Student: The target is flavodoxin from Bacillaceae: MKKILIIYASMTGNTEVMAEIIEQSLTEEGLHVTVKEALRTKPKEMLKYDGVLLGAYTYEGGEIGDEFMLFYEDMEQVDLTGKIMAVFGSGDTFYKDTFCVAVDTVTEKLHELGANVVLDGLKVDLVPAGEDEDRCWKFGKDFAEKVKELIPS

The starting nanobody is: EVQLVESGGGLVQPGGSLRLSCAASGFPISSRGISWVRQAPGKGLEWIGYITRFGVAGYNPSLKSLVTISRDNSKNTLYLQMNSLRAEDTATYYCATRSEGYYHGINFEYWGQGTTVTVSS

Folding the sequences together gives this model.
Amino acid sequence: MKKILIIYASMTGNTEVMAEIIEQSLTEEGLHVTVKEALRTKPKEMLKYDGVLLGAYTYEGGEIGDEFMLFYEDMEQVDLTGKIMAVFGSGDTFYKDTFCVAVDTVTEKLHELGANVVLDGLKVDLVPAGEDEDRCWKFGKDFAEKVKELIPS
Amino acid sequence: EVQLVESGGGLVQPGGSLRLSCAASGFPISSRGISWVRQAPGKGLEWIGYITRFGVAGYNPSLKSLVTISRDNSKNTLYLQMNSLRAEDTATYYCATRSEGYYHGINFEYWGQGTTVTVSS
């Protein structure tokens, strides 16, 4: 059974809901899913899993939120070469120029660290509602398909 | 000790509505995320939705048009409002939660006993 780790940070619950929907979607696809908060997770833990999803909310000014920043900085210590990964997160379209920039920043760092980023970043405005819930569910399904394709039984 | 007790189930006609309650004890309902899950006769568990510590709810897309999750912190109670019920919504409905910061899919640590909803003419 393929093992997936979701690591997220959430200040208002928006990214947390995204993580829960994605987790349930992955579980329906027959994957074993562990979900952890970034503040309680050391980046080396990612090496134990077949695939890893990172959930990062965007703080004012386009910055990675404080709770995820420590994890982000510590990722430099880990060789992610070939690790199957993708990034998701919430933001606020009120800040148009910096909407979900943390998703992009984390994605760029993953590329620098050699990760195999298999999906476009999933970006949601505020609470995932309506189509956003479908987008989160599909994101999980698509990630599961990539993991199964790249790590055949 | 953490306890969850569901209520409000019963017999309802197709197209009807029903509100289920989940009374929590041993912890403030606003201190952790809580899910609604159901199990139809002879079928596996199906995740309905989740509400965070902050009151933000998210849903299984296949069920989102039928359900709304809310809570009343003063009563330490979670609710599941169900509308436009169909025969296929016949199931036992559970609220469930887990310890913060670690969980696996629908493997919740704490479950209620469930409340049964039957949708039939």

Tutor: Every structure and binding effect we discuss is predicted by computer, not measured.

Student: Numbering each chain sequentially, does the binder variant H104→Y, in CDR3, bind more tightly than the start?

Tutor: No, it is predicted to bind less tightly. H104 only grazes target H32, and with tyrosine the binder has no reliable placement. That faint contact doesn't explain the loss. Histidine stays.

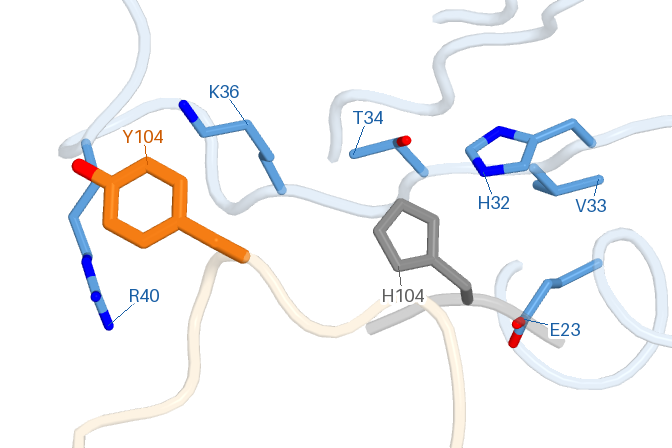
H104→Y overlaid on the earlier pose near target E23, H32 and T34, with the old side chain gray, the new one orange and target residues blue. Only one of the repeated predictions is pictured each time, with dashes for its possible hydrogen bonds; the description keeps to bonds found in a majority of the models.

Student: Does G58→K, in CDR2, make the binder stickier?

Tutor: No, far less sticky in the prediction. G58 lightly touches target V17, I21 and E133, and lysine leaves the binding geometry uncertain. There may be too little room for a long, charged side chain.

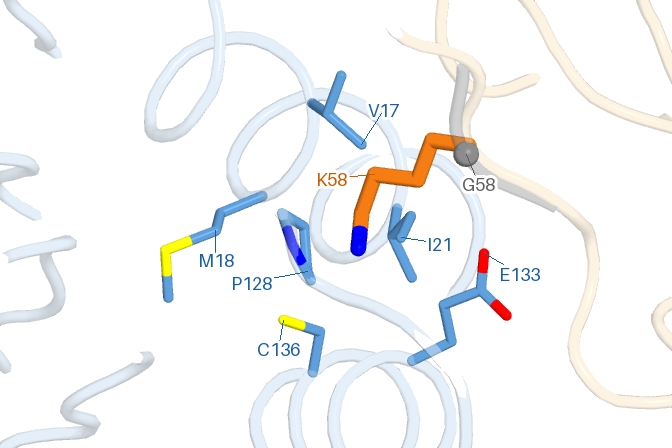
G58→K overlaid on the earlier pose near target V17, I21 and E133.

Student: Is my colleague right that G101→D, in CDR3, binds more poorly than the best design so far?

Tutor: No, predicted binding is comparable. Glycine brushes target V35, while aspartate forms a salt bridge with target R40 but also approaches the target's negative E37. Attraction and repulsion may cancel, and glycine stays.

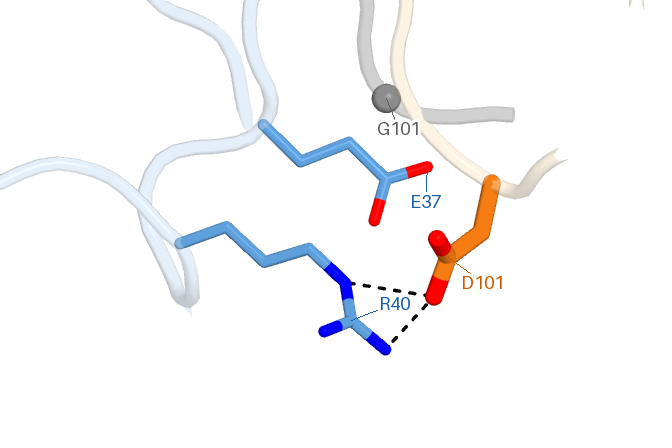
G101→D with target E37 and R40.

Student: Would G105→V, in CDR3, be preferred for engaging the target?

Tutor: No, the start is predicted to bind far better. G105 skims target E23, T27 and V33, and the valine variant finds no convincing fit. Its branched side chain may crowd the target helix or restrict the binder's loop.

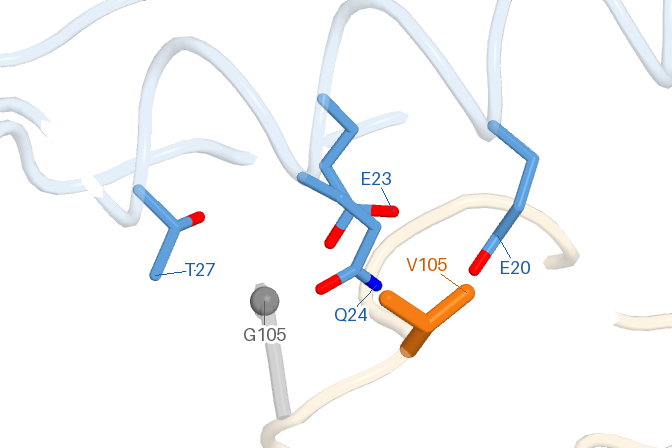
G105→V overlaid on the earlier pose near target E23, Q24 and T27.

Student: With F54→Y, in CDR2, is binding tightened or loosened?

Tutor: Greatly loosened, by the look of the model. F54 rests against the target loop at T12 and G13, whereas the tyrosine variant cannot be placed reliably. The added hydroxyl may not fit there.

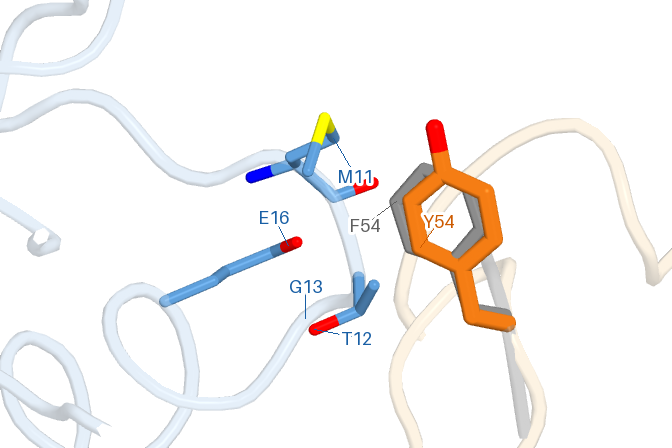
F54→Y overlaid on the earlier pose near target T12, G13 and E16.

Student: Up, down or flat: how does F54→D affect binding?

Tutor: Up, as computed. Aspartate keeps the contact with target T12 and hydrogen-bonds to the backbone of target G13. Binder R53 also gains a salt bridge to target E16, and binder T52 meets target V17. These gains plausibly outweigh placing a negative charge near E16. D54 is carried forward.

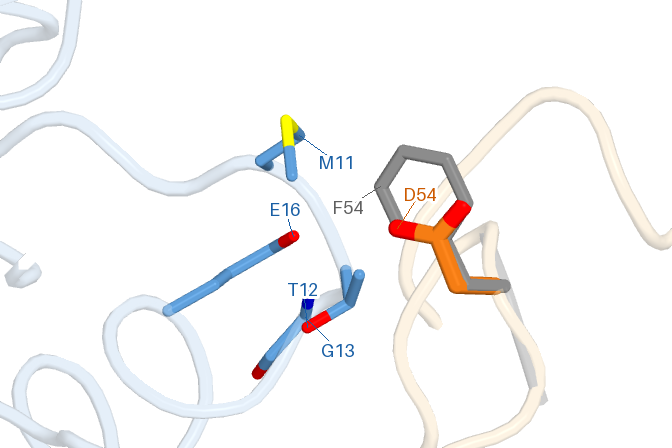
F54→D with target T12, G13 and E16.

Student: Does Y50→R, in CDR2, bind more tightly than the best design so far?

Tutor: No, far less tightly, according to the prediction. Y50 hydrogen-bonds to target E16 and lies against E16 and E20. Arginine looks suited to those acids, yet gives no dependable pose. Shape may matter more than charge here.

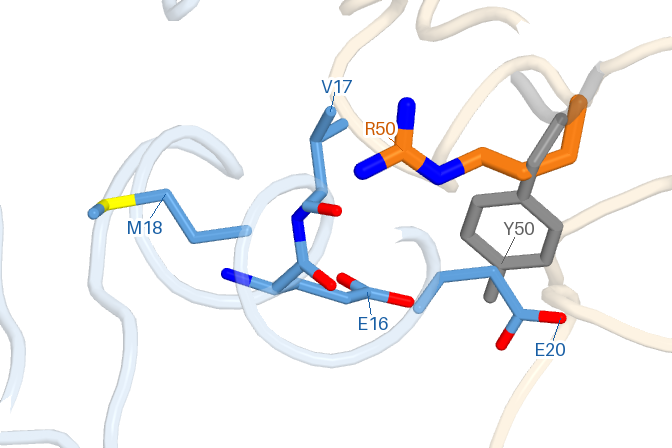
Y50→R overlaid on the earlier pose near target E16, V17 and E20.

Student: Does I106→S, in CDR3, make the binder stickier?

Tutor: Yes, stickier in the model. Isoleucine hardly reaches target T27, whereas serine makes a backbone hydrogen bond with target E23. Packing against target V35 passes from binder H104 to Y103. The smaller residue may let the loop settle differently, and S106 is kept.

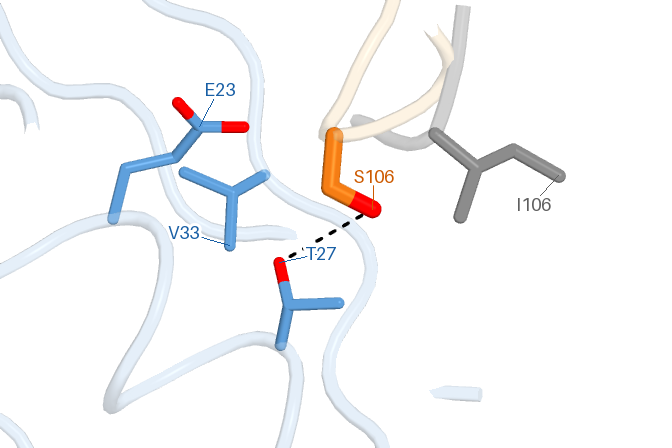
I106→S with target E23, T27 and V33.

Student: With S106 in place, my colleague thinks Y50→R binds more poorly than the best design so far. Is that true?

Tutor: Yes, predicted binding is again much poorer. Without tyrosine against target E16 and E20, no clear arrangement emerges. The altered CDR3 does not make arginine acceptable.

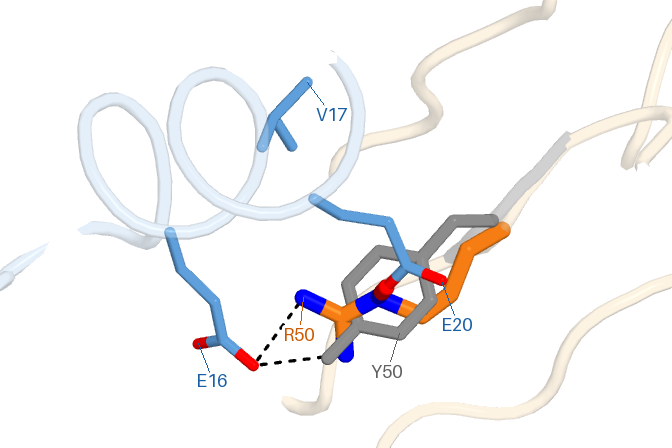
Y50→R with target E16, V17 and E20.

Student: Would G33→H, in the binder's CDR1, be preferred?

Tutor: No, the best design so far is expected to bind far better. G33 has no lasting target contact, yet histidine leaves the pose uncertain. Lost contacts cannot explain this, though the ring might crowd neighbouring residues.

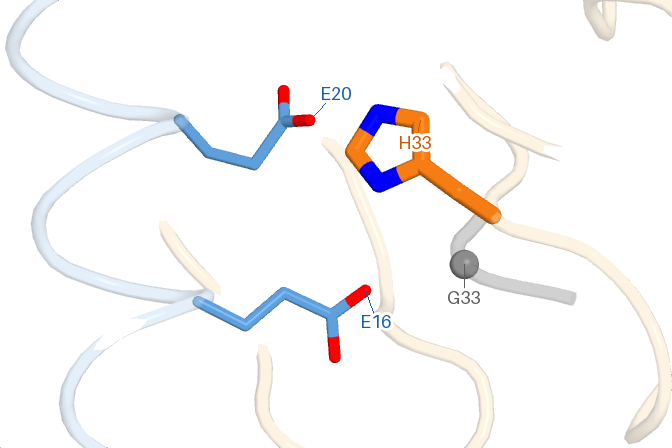
G33→H with target E16 and E20.

Student: With Y103→E, in CDR3, is binding tightened or loosened?

Tutor: Tightened, going by the prediction. Tyrosine leans on target V35, while glutamate lies along target K36 and forms a salt bridge with it. Binder Y102 gains a backbone-to-backbone hydrogen bond with target E37 and contact with target R40, and binder H104 hydrogen-bonds to target E23. The charge pair may align the loop with the target strand. E103 is kept.

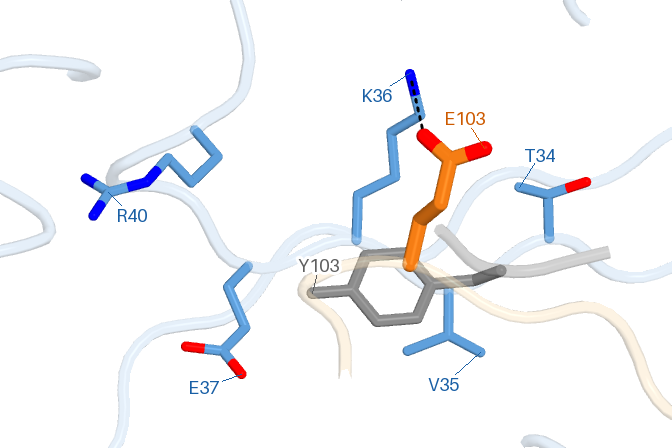
Y103→E with target V35, K36, E37 and R40.

Student: Up, down or flat: what does Y50→H do to binding?

Tutor: Flat, as modelled. Histidine still rests on target E20 but loses tyrosine's contacts with target E16, and binder P61 loses its packing against target E133. Given arginine's results, a ring may matter more here than the hydrogen bond. Tyrosine stays.

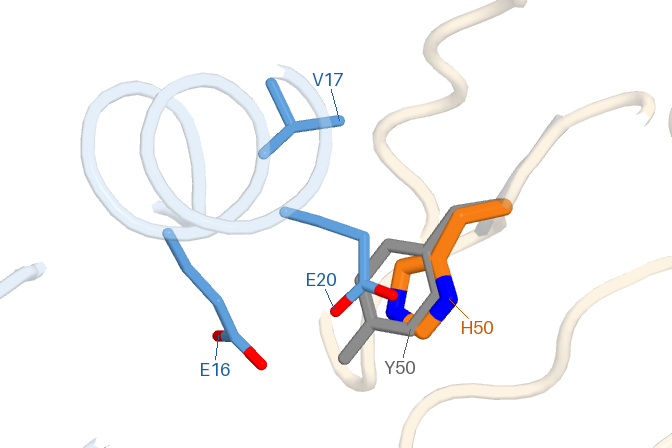
Y50→H with target E16, V17 and E20.

Student: Does R98→Q, in CDR3, bind more tightly than the best design so far?

Tutor: No, it is predicted to bind far less tightly. R98 forms salt bridges with E20 and E23 on the target helix, while neutral glutamine holds no steady contact. Packing also lapses between binder D54 and target G13, and between binder P61 and target E133. Losing the charge pairing is the likeliest cause.

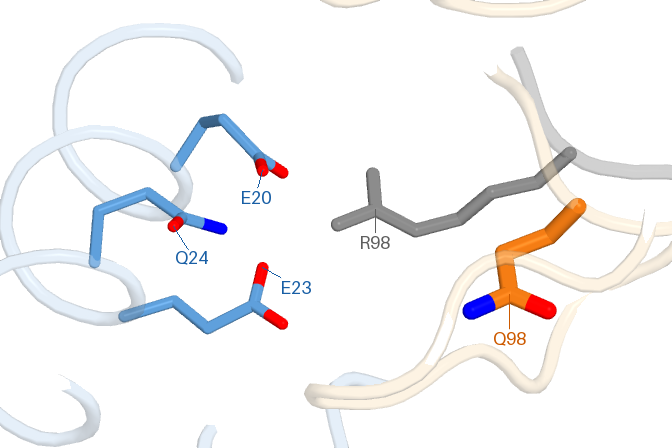
R98→Q with target E20, E23 and Q24.

Student: Does the CDR3 swap G101→P make the binder stickier?

Tutor: No, about equally sticky in the model. Either residue merely grazes target E37, and the loop seems to tolerate the more rigid proline. Glycine stays.

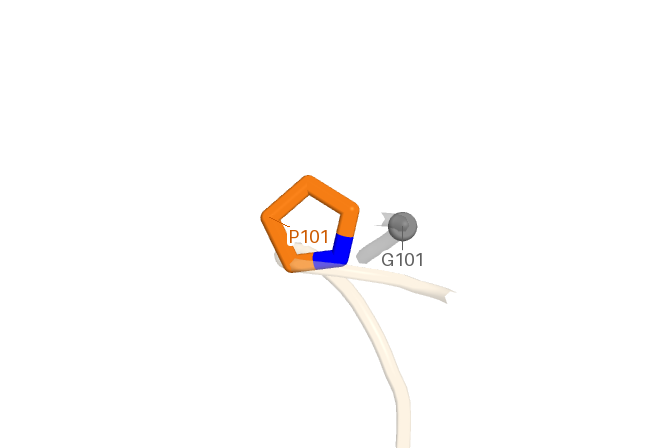
G101→P, with no target residue close enough to draw.

Student: My colleague expects A57→M, in CDR2, to bind more poorly than the best design so far. Do you agree?

Tutor: No, computed binding is comparable. Both residues brush target V17 and E133, and a faint contact shifts from target V127 to P128. The longer side chain adds no firm packing, and alanine stays.

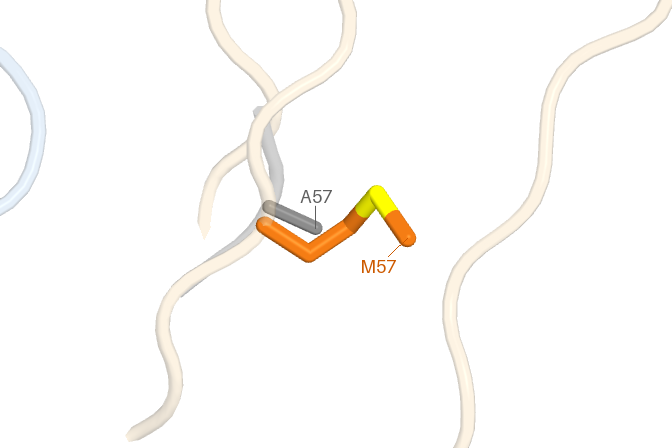
A57→M, with no target residue close enough to draw.

Student: Would D54→L be preferred for engaging the target?

Tutor: No, the aspartate design is predicted to bind far better. Leucine only skims target T12 and G13 and loses the hydrogen bond to G13. Binder Y50 also loses packing against target E16, P61 against target E133, and binder H104 loses its bond to target E23. This target loop appears to favor a small hydrogen-bond acceptor.

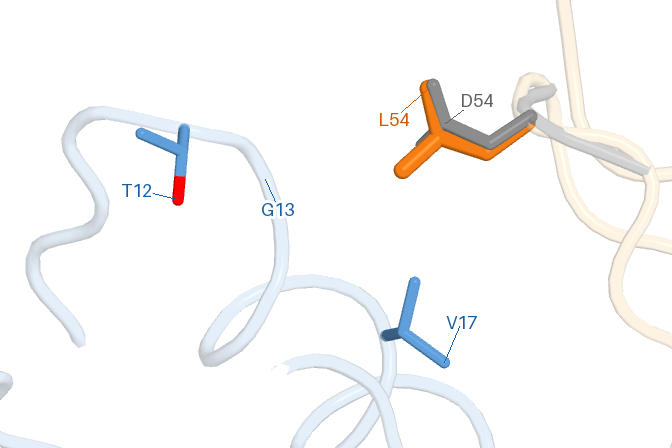
D54→L near target T12, G13 and V17, with the earlier binder overlaid on the new pose.

Student: With Y102→F, in CDR3, is binding tightened or loosened?

Tutor: Seemingly neither, in the prediction. Phenylalanine preserves the backbone hydrogen bond with target E37 and the packing against target R40, so the hydroxyl looks dispensable. Tyrosine stays.

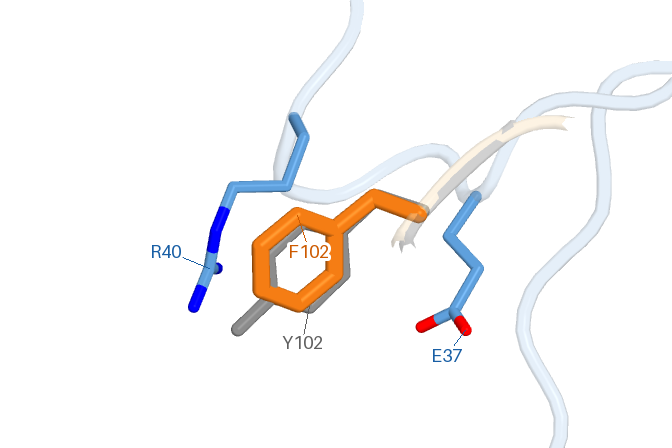
Y102→F with target E37 and R40.

Student: Which design is best overall?

Tutor: The one carrying F54→D, I106→S and Y103→E. It is predicted to bind far better than the start, with a confidently modelled interface. Its sequence is: EVQLVESGGGLVQPGGSLRLSCAASGFPISSRGISWVRQAPGKGLEWIGYITRDGVAGYNPSLKSLVTISRDNSKNTLYLQMNSLRAEDTATYYCATRSEGYEHGSNFEYWGQGTTVTVSS

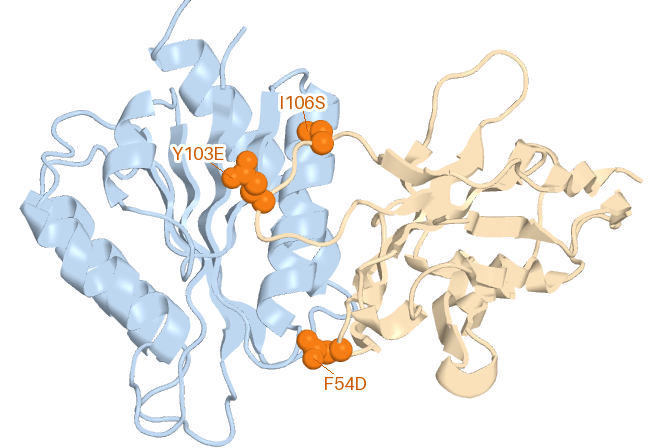
The whole final complex, with the target pale blue, the binder pale orange and side chains that differ from the start as orange spheres.

Student: What does this target want from a binder?

Tutor: The predictions favor a positive side chain at binder position 98, facing target E20 and E23, and a ring at 50, tyrosine or histidine, against the same helix. At binder position 54 they favor aspartate, which bonds to the backbone of target G13.

In CDR3, they favor glutamate at 103 for target K36, a small serine at 106, and either tyrosine or phenylalanine at 102 against target R40. Binder residues 102, 104 and 106 then pair backbone to backbone with target E37, V35 and V33. Binder framework residues W47, N60 and P61 meet target W137, and binder K64 pairs with target D134, though no swap tests them.

The predictions argue against adding bulk at binder glycines 33, 58 and 105, and against arginine at 50, tyrosine or leucine at 54, glutamine at 98 and tyrosine at 104. Although this target surface is acidic, they favor charge matched to a local partner over simply making the binder more positive.